Client: The site I care about has a tyrosine set on a helical face, among leucines and isoleucines, with a lysine one turn away. The target is a bacterial antitoxin, possibly just one domain of it, and the binder is a nanobody.

Target sequence: MNKNYDYNQTFKIEQLNELSKGTTARLIGYLTKQNIDVKNSPNNLYVTLYLQFKEMLNLNLFKLNEKQLEQTEDYWKSMSQYVSSITNTKSVA

Starting nanobody: QVQLQESGGGVVGPGGSLRLACAFSGRIDDDWVIAWFRQTPGEERDFVAAIYFIVDSTSYGDFVEGRFTITRDNAKNTVNLQMNFLKPEDTADYYCAALDLLSSPRRGYYWGQGTQVTVSS

Folding the sequences together gives this model.
Amino acid sequence: MNKNYDYNQTFKIEQLNELSKGTTARLIGYLTKQNIDVKNSPNNLYVTLYLQFKEMLNLNLFKLNEKQLEQTEDYWKSMSQYVSSITNTKSVA
Amino acid sequence: QVQLQESGGGVVGPGGSLRLACAFSGRIDDDWVIAWFRQTPGEERDFVAAIYFIVDSTSYGDFVEGRFTITRDNAKNTVNLQMNFLKPEDTADYYCAALDLLSSPRRGYYWGQGTQVTVSS
Repeated sequence: MNKNYDYNQTFKIEQLNELSKGTTARLIGYLTKQNIDVKNSPNNLYVTLYLQFKEMLNLNLFKLNEKQLEQTEDYWKSMSQYVSSITNTKSVA
Repeated sequence: QVQLQESGGGVVGPGGSLRLACAFSGRIDDDWVIAWFRQTPGEERDFVAAIYFIVDSTSYGDFVEGRFTITRDNAKNTVNLQMNFLKPEDTADYYCAALDLLSSPRRGYYWGQGTQVTVSS
């Protein structure tokens, strides 16, 4: 195994873990900081989104090939933007 | 059912420190958030800090400005709030709250009884 390849993949995976955890934390932070009235909340949207994030957080990124890793990165970049738009927050790079 | 009990409040001079504790019981797992809020008379509760178990991450209200630190003690089933460089405007009732992320839109927060923090010269 090429040492440069392992280093680059590890660095990408670390960046992806930071993006995914940050995106998830922003979703949870929105739920935690809001005085959410059950009557006025779209209760399934945020729970559904949280469950999807939990499943994606459980992926073993080291078992993904390069294409799958790019798709996973694209997912989290899209979700970071989506979470920012629905929570009126900015992502932290 | 979840129960929360705050402790550690008191009176301190400006620039002083206090350590609040939130002891919790019941079924609390990774799908939960433990948070601190504060309230002054006649005002709504303000968000102070939260710890998100699923991502092992924390968040703070803007007014905290790096002065407070929230931590989890798994051995004691507590979440602690270390409060440093306290100012008179930090005077409030401090409440521990728990949120089940899987049921939060329908159930809301579980709340403790509160602990008073008074910062006076």

How do they fit together?

Consultant: Every structure and outcome here comes from prediction, and none from experiment. Numbering runs sequentially along each chain, with no antibody scheme, and swaps always refer to the binder.

The tyrosine is target Y50. Binder D31 in CDR1 hydrogen-bonds to it and forms a salt bridge with target K54, while binder I54, L101 and L102 pack around its ring. In CDR2, Y52 covers target A25 and I28, and V55 meets target K21 and T24. In CDR3, P105 rests on target N43 and V47, and Y109 hydrogen-bonds to the backbone of target T32.

Client: What does Y52D/S104T do to that design?

Consultant: The modelled interface improves. The small aspartate stays against target I28 but gives up A25, and T104 just grazes target S41. Binder S57 takes over A25, I54 reaches target I28, and framework F47 meets target I36, while P105 leaves target N43 and V47. Removing a bulky ring may let the binder settle differently, though the two swaps aren't separated. This variant becomes the current lead.

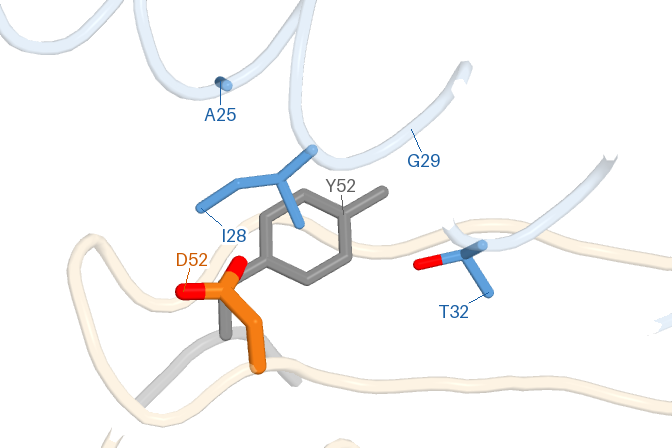
Y52D beside target A25, I28, G29 and T32, with the old side chain gray, the new one orange and target residues blue. These views use one predicted model apiece and draw its polar contacts as dashes; the text counts only contacts that most of the models share.

Client: And V55Y/D100N/R106M on top of that?

Consultant: It underperforms badly in silico, with no reliable binding mode, so the lead stays. Binder V55 fits against target K21, T24 and A25, where a tyrosine may be too large. D100 and R106 make little or no steady contact, but losing their charges could alter CDR3.

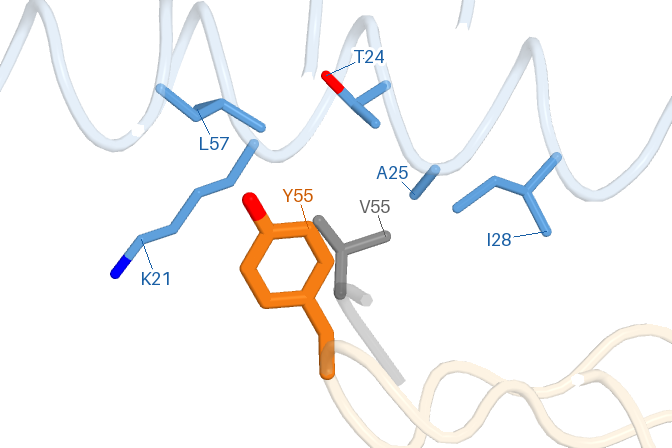
V55Y with target K21, T24, A25, I28 and L57.

Client: What about L102V/T104S/P105S?

Consultant: That is predicted to impair binding and isn't kept. Binder L102 packs against target Y50 and L51, whereas the shorter valine only brushes Y50 and K54. Neither serine holds a contact, so proline's packing on target N35 and S41 disappears. The binder shifts, making new contacts elsewhere but pulling framework F37 and F47 off target I36. Leucine's reach and proline's stiffness may both matter.

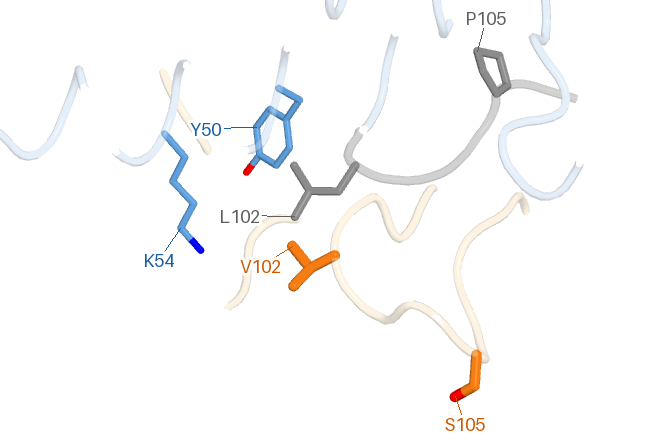
L102V and P105S near target Y50 and K54, with the old binder laid onto the new pose.

Client: How does L99E/D100V fare?

Consultant: The modelled interface deteriorates sharply, leaving no dependable placement. Both original residues only skim target N35, so lost contacts explain little. Moving a negative charge to position 99, near the greasy target I36, might be costly, or the loop might change shape.

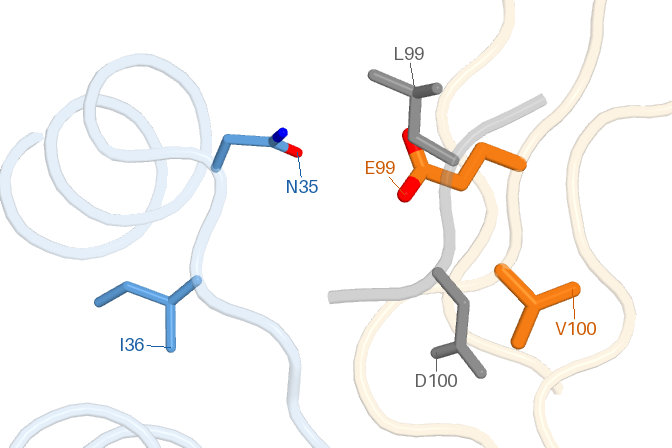
L99E and D100V beside target N35 and I36.

Client: Take V33H/I54L.

Consultant: It underperforms the current lead in silico. Binder H33 presses on target T32, which valine only grazes. L54 keeps target I28 and Y50 but trades K54 for L57. The backbone of binder D30 gains a hydrogen bond to target Y50, while F47 loses target I36. The contacts don't clearly explain the setback.

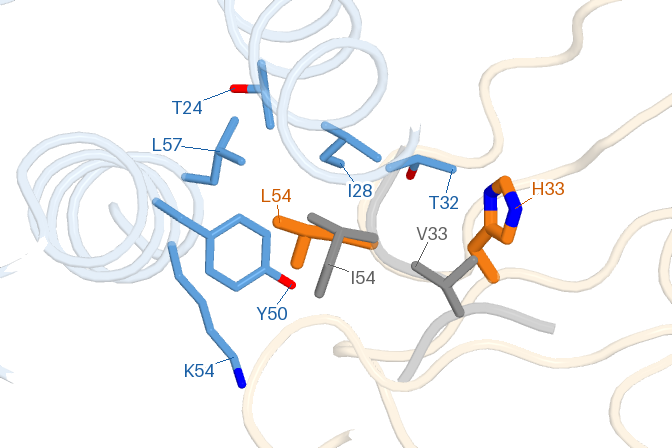
I54L and V33H among target I28, T32, Y50, K54 and L57.

Client: Where does S57L/L99S land?

Consultant: It is predicted to impair binding severely, and no convincing complex forms. Binder S57 lies against target A25, where leucine may lack room. Serine at 99 also removes a hydrophobic side chain near target N35. Either could be responsible.

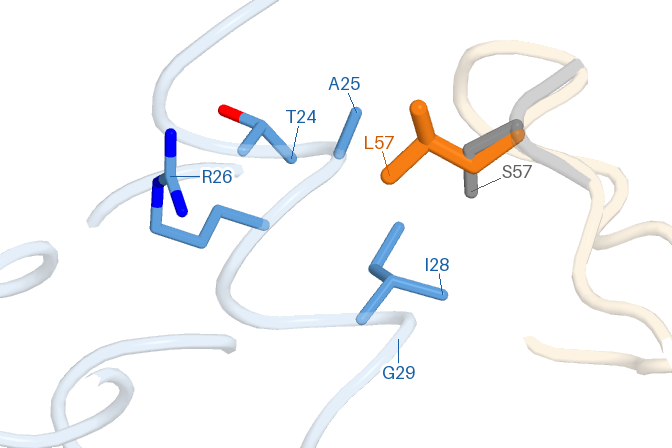
S57L near target T24, A25, I28 and G29, laid onto the earlier design's pose.

Client: Suppose we make L101H/P105N.

Consultant: The modelled interface deteriorates greatly, and the binder's position becomes uncertain. Binder L101 nestles among target I28, L31 and Y50, a nonpolar patch that offers histidine's nitrogens few partners. Asparagine also replaces the rigid proline against target N35 and S41, so the blame can't be divided.

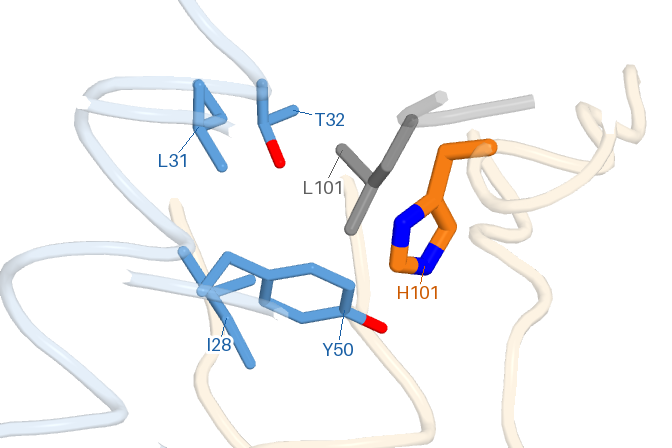
L101H among target I28, L31, T32 and Y50, laid onto the earlier design's pose.

Client: And D52V/L101K/T104L?

Consultant: In silico it underperforms by a wide margin, without a trustworthy pose. Lysine would bring a charge into the greasy patch that binder L101 fills, which is my main suspect. The changes at 52, against target I28, and 104, near target S41, may contribute.

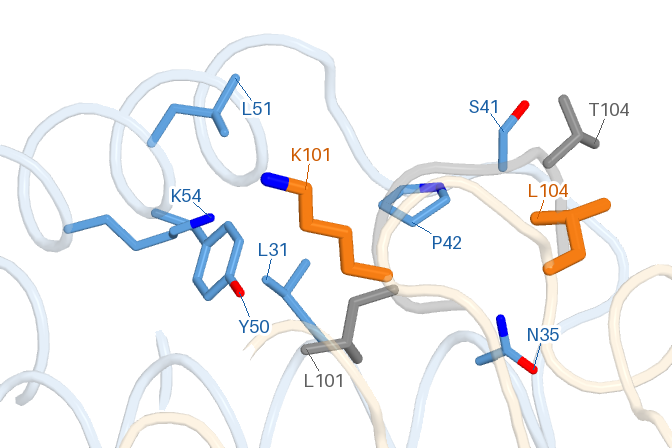
L101K and T104L with target L31, N35, S41, P42 and Y50, laid onto the earlier design's pose.

Client: What happens with D31N/S103R/T104S?

Consultant: Predicted binding is heavily impaired, with no arrangement I can trust. Asparagine can still hydrogen-bond but can't keep binder D31's salt bridge to target K54. Arginine adds bulk and charge where S103 just reaches target N35, and position 104 has only a faint contact to lose. No single cause is isolated.

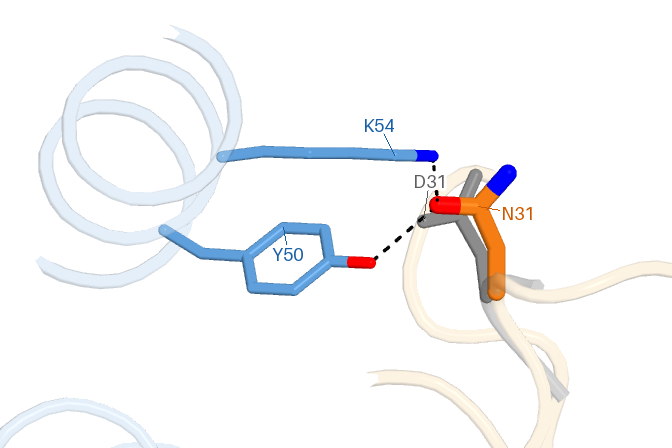
D31N beside target Y50 and K54.

Client: How about D31W/L102Y?

Consultant: The modelled interface deteriorates drastically and loses any well-defined pose. Tryptophan can't reproduce binder D31's paired polar bonds to target Y50 and K54, and tyrosine must fit where L102 meets target Y50 and L51. Two large rings probably crowd the target's own tyrosine.

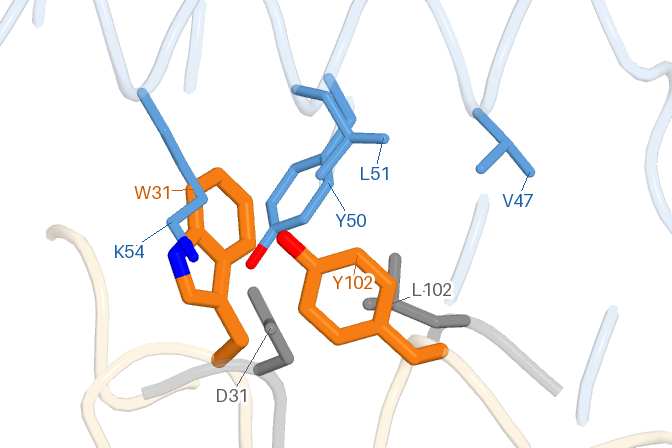
D31W and L102Y around target V47, Y50, L51 and K54, laid onto the earlier design's pose.

Client: What do you make of D52L/I54D?

Consultant: It falls far behind, underperforming in silico with no credible docking. Binder I54 packs against target I28, Y50 and K54. An aspartate might seem a partner for that lysine, but it would put a charge against mostly nonpolar surface. The effect of leucine at 52, beside target I28, can't be separated.

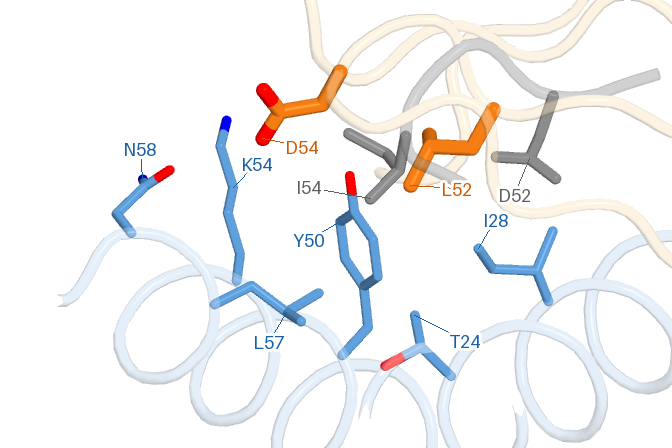
I54D and D52L with target T24, I28, Y50, K54 and L57.

Client: And D52Y/I54Y/P105S?

Consultant: This one is predicted to impair binding, so the lead is unchanged. The restored binder Y52 covers target A25, I28 and G29. Y54 leaves target I28 and Y50, lying along K54 and L57 and hydrogen-bonding to N58. S105 only skims target S41 and P42. As the binder shifts, L99 and Y109 gain target T32, but F47 loses target I36 and S57 loses target A25. The new contacts apparently don't repay the old ones.

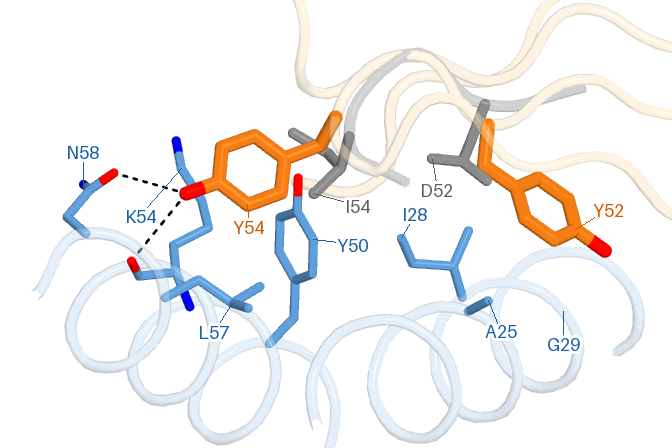
I54Y and D52Y among target A25, I28, Y50, K54, L57 and N58.

Client: Tell me about D31Y/S59N/T104G.

Consultant: A steep deterioration of the modelled interface leaves no settled pose. Binder positions 59 and 104 make little or no contact, so I suspect the large ring replacing D31 between target Y50 and K54. Glycine could also loosen CDR3.

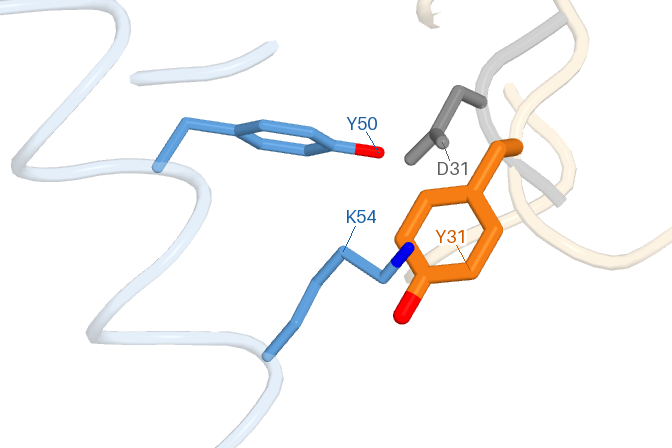
D31Y beside target Y50 and K54, laid onto the earlier design's pose.

Client: What does D31N/L99I give?

Consultant: It outperforms the current lead in silico and replaces it. Binder N31 hydrogen-bonds to both target Y50 and K54 and still packs on the ring. I99 sits against target N35 and I36, where leucine only grazes N35. Neither swap earns the credit alone, but a charge at 31 is evidently dispensable. That points toward S103R or T104S in the earlier D31N variant.

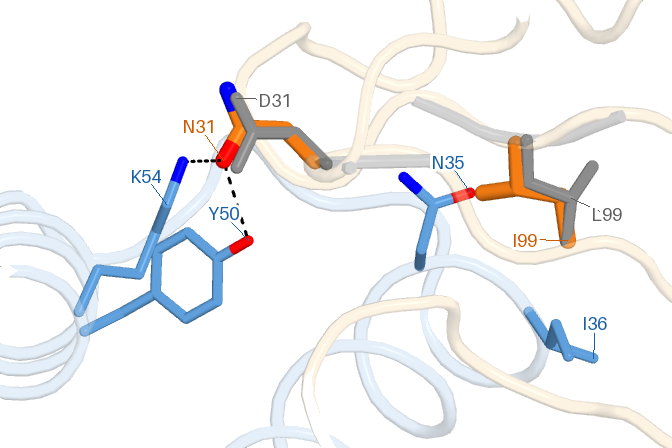
D31N and L99I with target N35, I36, Y50 and K54.

Client: From that lead, what about V55S/S103H?

Consultant: It is predicted to impair binding greatly, with no believable complex. Serine offers less nonpolar surface than binder V55 against target K21, T24 and A25. Histidine adds bulk where S103 skims target N35 and P42. Both positions now appear in separate large setbacks, always alongside other swaps.

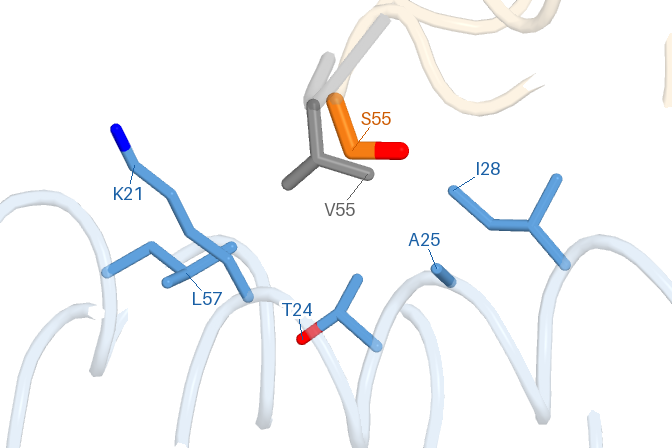
V55S near target K21, T24, A25 and I28, laid onto the earlier design's pose.

Client: And I54E/I99N/Y109F?

Consultant: Here the modelled interface deteriorates severely, and the binder finds no definite position. Glutamate brings charge to I54's contact with target I28 and Y50, and asparagine makes I99's contact with target N35 and I36 polar. Binder Y109, now hydrogen-bonded to target N35, also loses its hydroxyl. The first two swaps echo earlier setbacks.

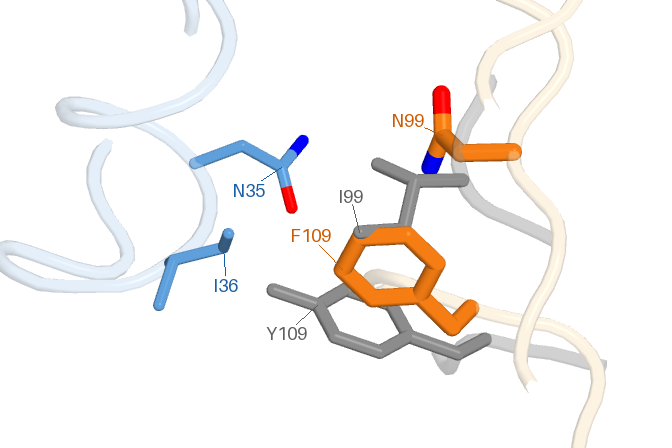
Y109F and I99N beside target N35 and I36, laid onto the earlier design's pose.

Client: How does S57L/L101Y/L102Y compare?

Consultant: It underperforms heavily in silico, again without a reliable pose. In this lead, binder L101 packs on target L31 and T32, and L102 on target Y50 and L51. Tyrosines may overfill both spaces, while leucine may again crowd target A25.

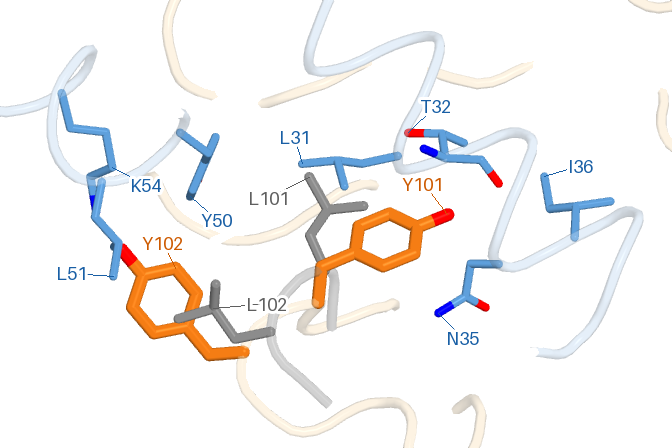
L101Y and L102Y among target L31, T32, N35, Y50 and L51, laid onto the earlier design's pose.

Client: What about W32Y/S57G/Y109E?

Consultant: That is predicted to improve binding and becomes the current lead. The contacts don't explain why. Binder position 32 has no steady contact before or after, G57 only grazes target A25, and E109 gives up tyrosine's hydrogen bonds and packing with target N35. Loop shape or overall charge might be involved. Those bonds appear dispensable, which makes Y109F a less likely cause of its variant's setback.

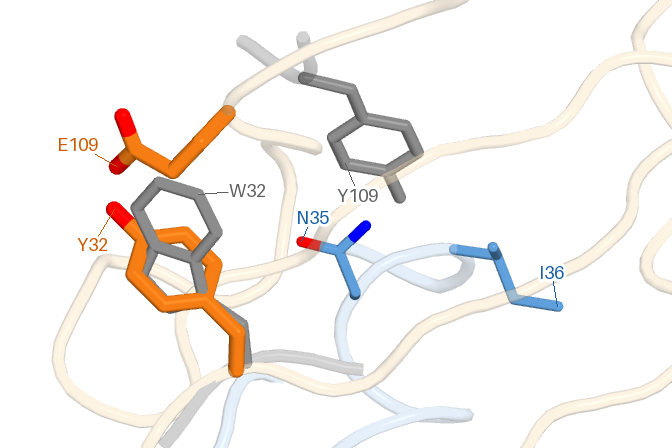
Y109E and W32Y, with target N35 and I36.

Client: And V33L/R107Y?

Consultant: The modelled interface deteriorates, so the lead stands. Binder V33 brushes target I28 and T32, whereas leucine packs on T32 alone. Y107 loses arginine's faint contact with target N35. As with V33H, a larger residue against target T32 accompanies a setback, though neither swap is isolated.

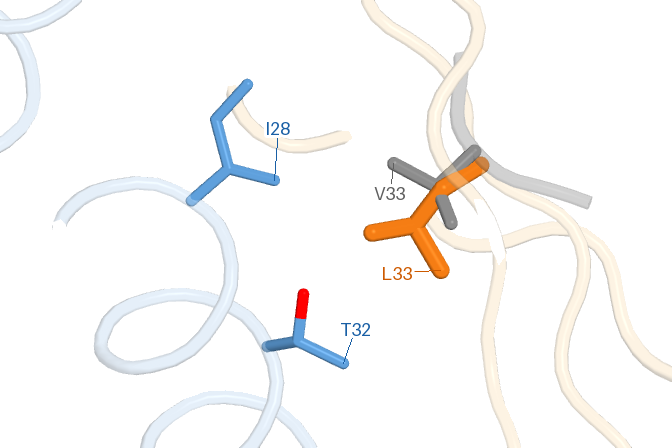
V33L beside target I28 and T32.

Client: Which design comes out best overall?

Consultant: The one carrying D31N/W32Y/Y52D/S57G/L99I/S104T/Y109E. It far outperforms the start in silico, though its predicted interface is only moderately confident.

Final nanobody: QVQLQESGGGVVGPGGSLRLACAFSGRIDDNYVIAWFRQTPGEERDFVAAIDFIVDGTSYGDFVEGRFTITRDNAKNTVNLQMNFLKPEDTADYYCAAIDLLSTPRRGEYWGQGTQVTVSS

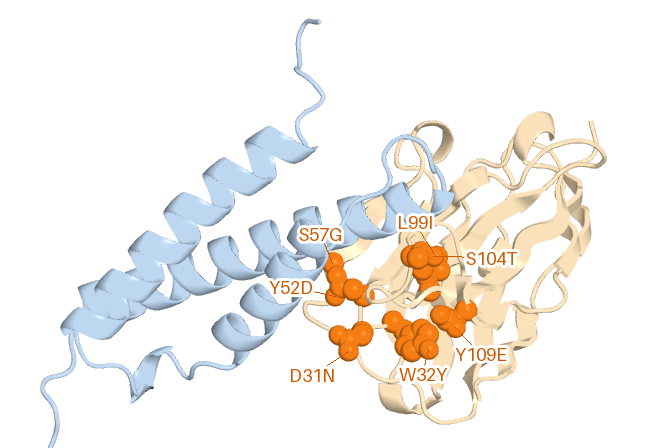
The whole final complex, with the target pale blue, the binder pale orange and side chains that differ from the start as orange spheres.

Client: So what does this target want from a binder?

Consultant: The predictions favor medium-sized aliphatic side chains around target I28, L31, Y50 and L51, supplied by binder I54, L101 and L102. Beside them, they favor compact polar residues: binder N31 hydrogen-bonds to target Y50 and K54, while D30 bonds to that tyrosine through its backbone and forms a salt bridge with that lysine.

At one edge, binder V55 fits target K21, T24 and A25, with D52 against target I28 and a small residue at 57. At the other, binder I99 packs on target N35, the backbone of R106 hydrogen-bonds to it, and framework F37 and F47 cover target I36.

The predictions disfavor charged or polar side chains at binder 54, 99 and 101, large rings at 31, 54, 55, 101 and 102, extra bulk at 33, 57 and 103, and replacing P105. Since every variant combines swaps, these preferences are inferred from recurring patterns.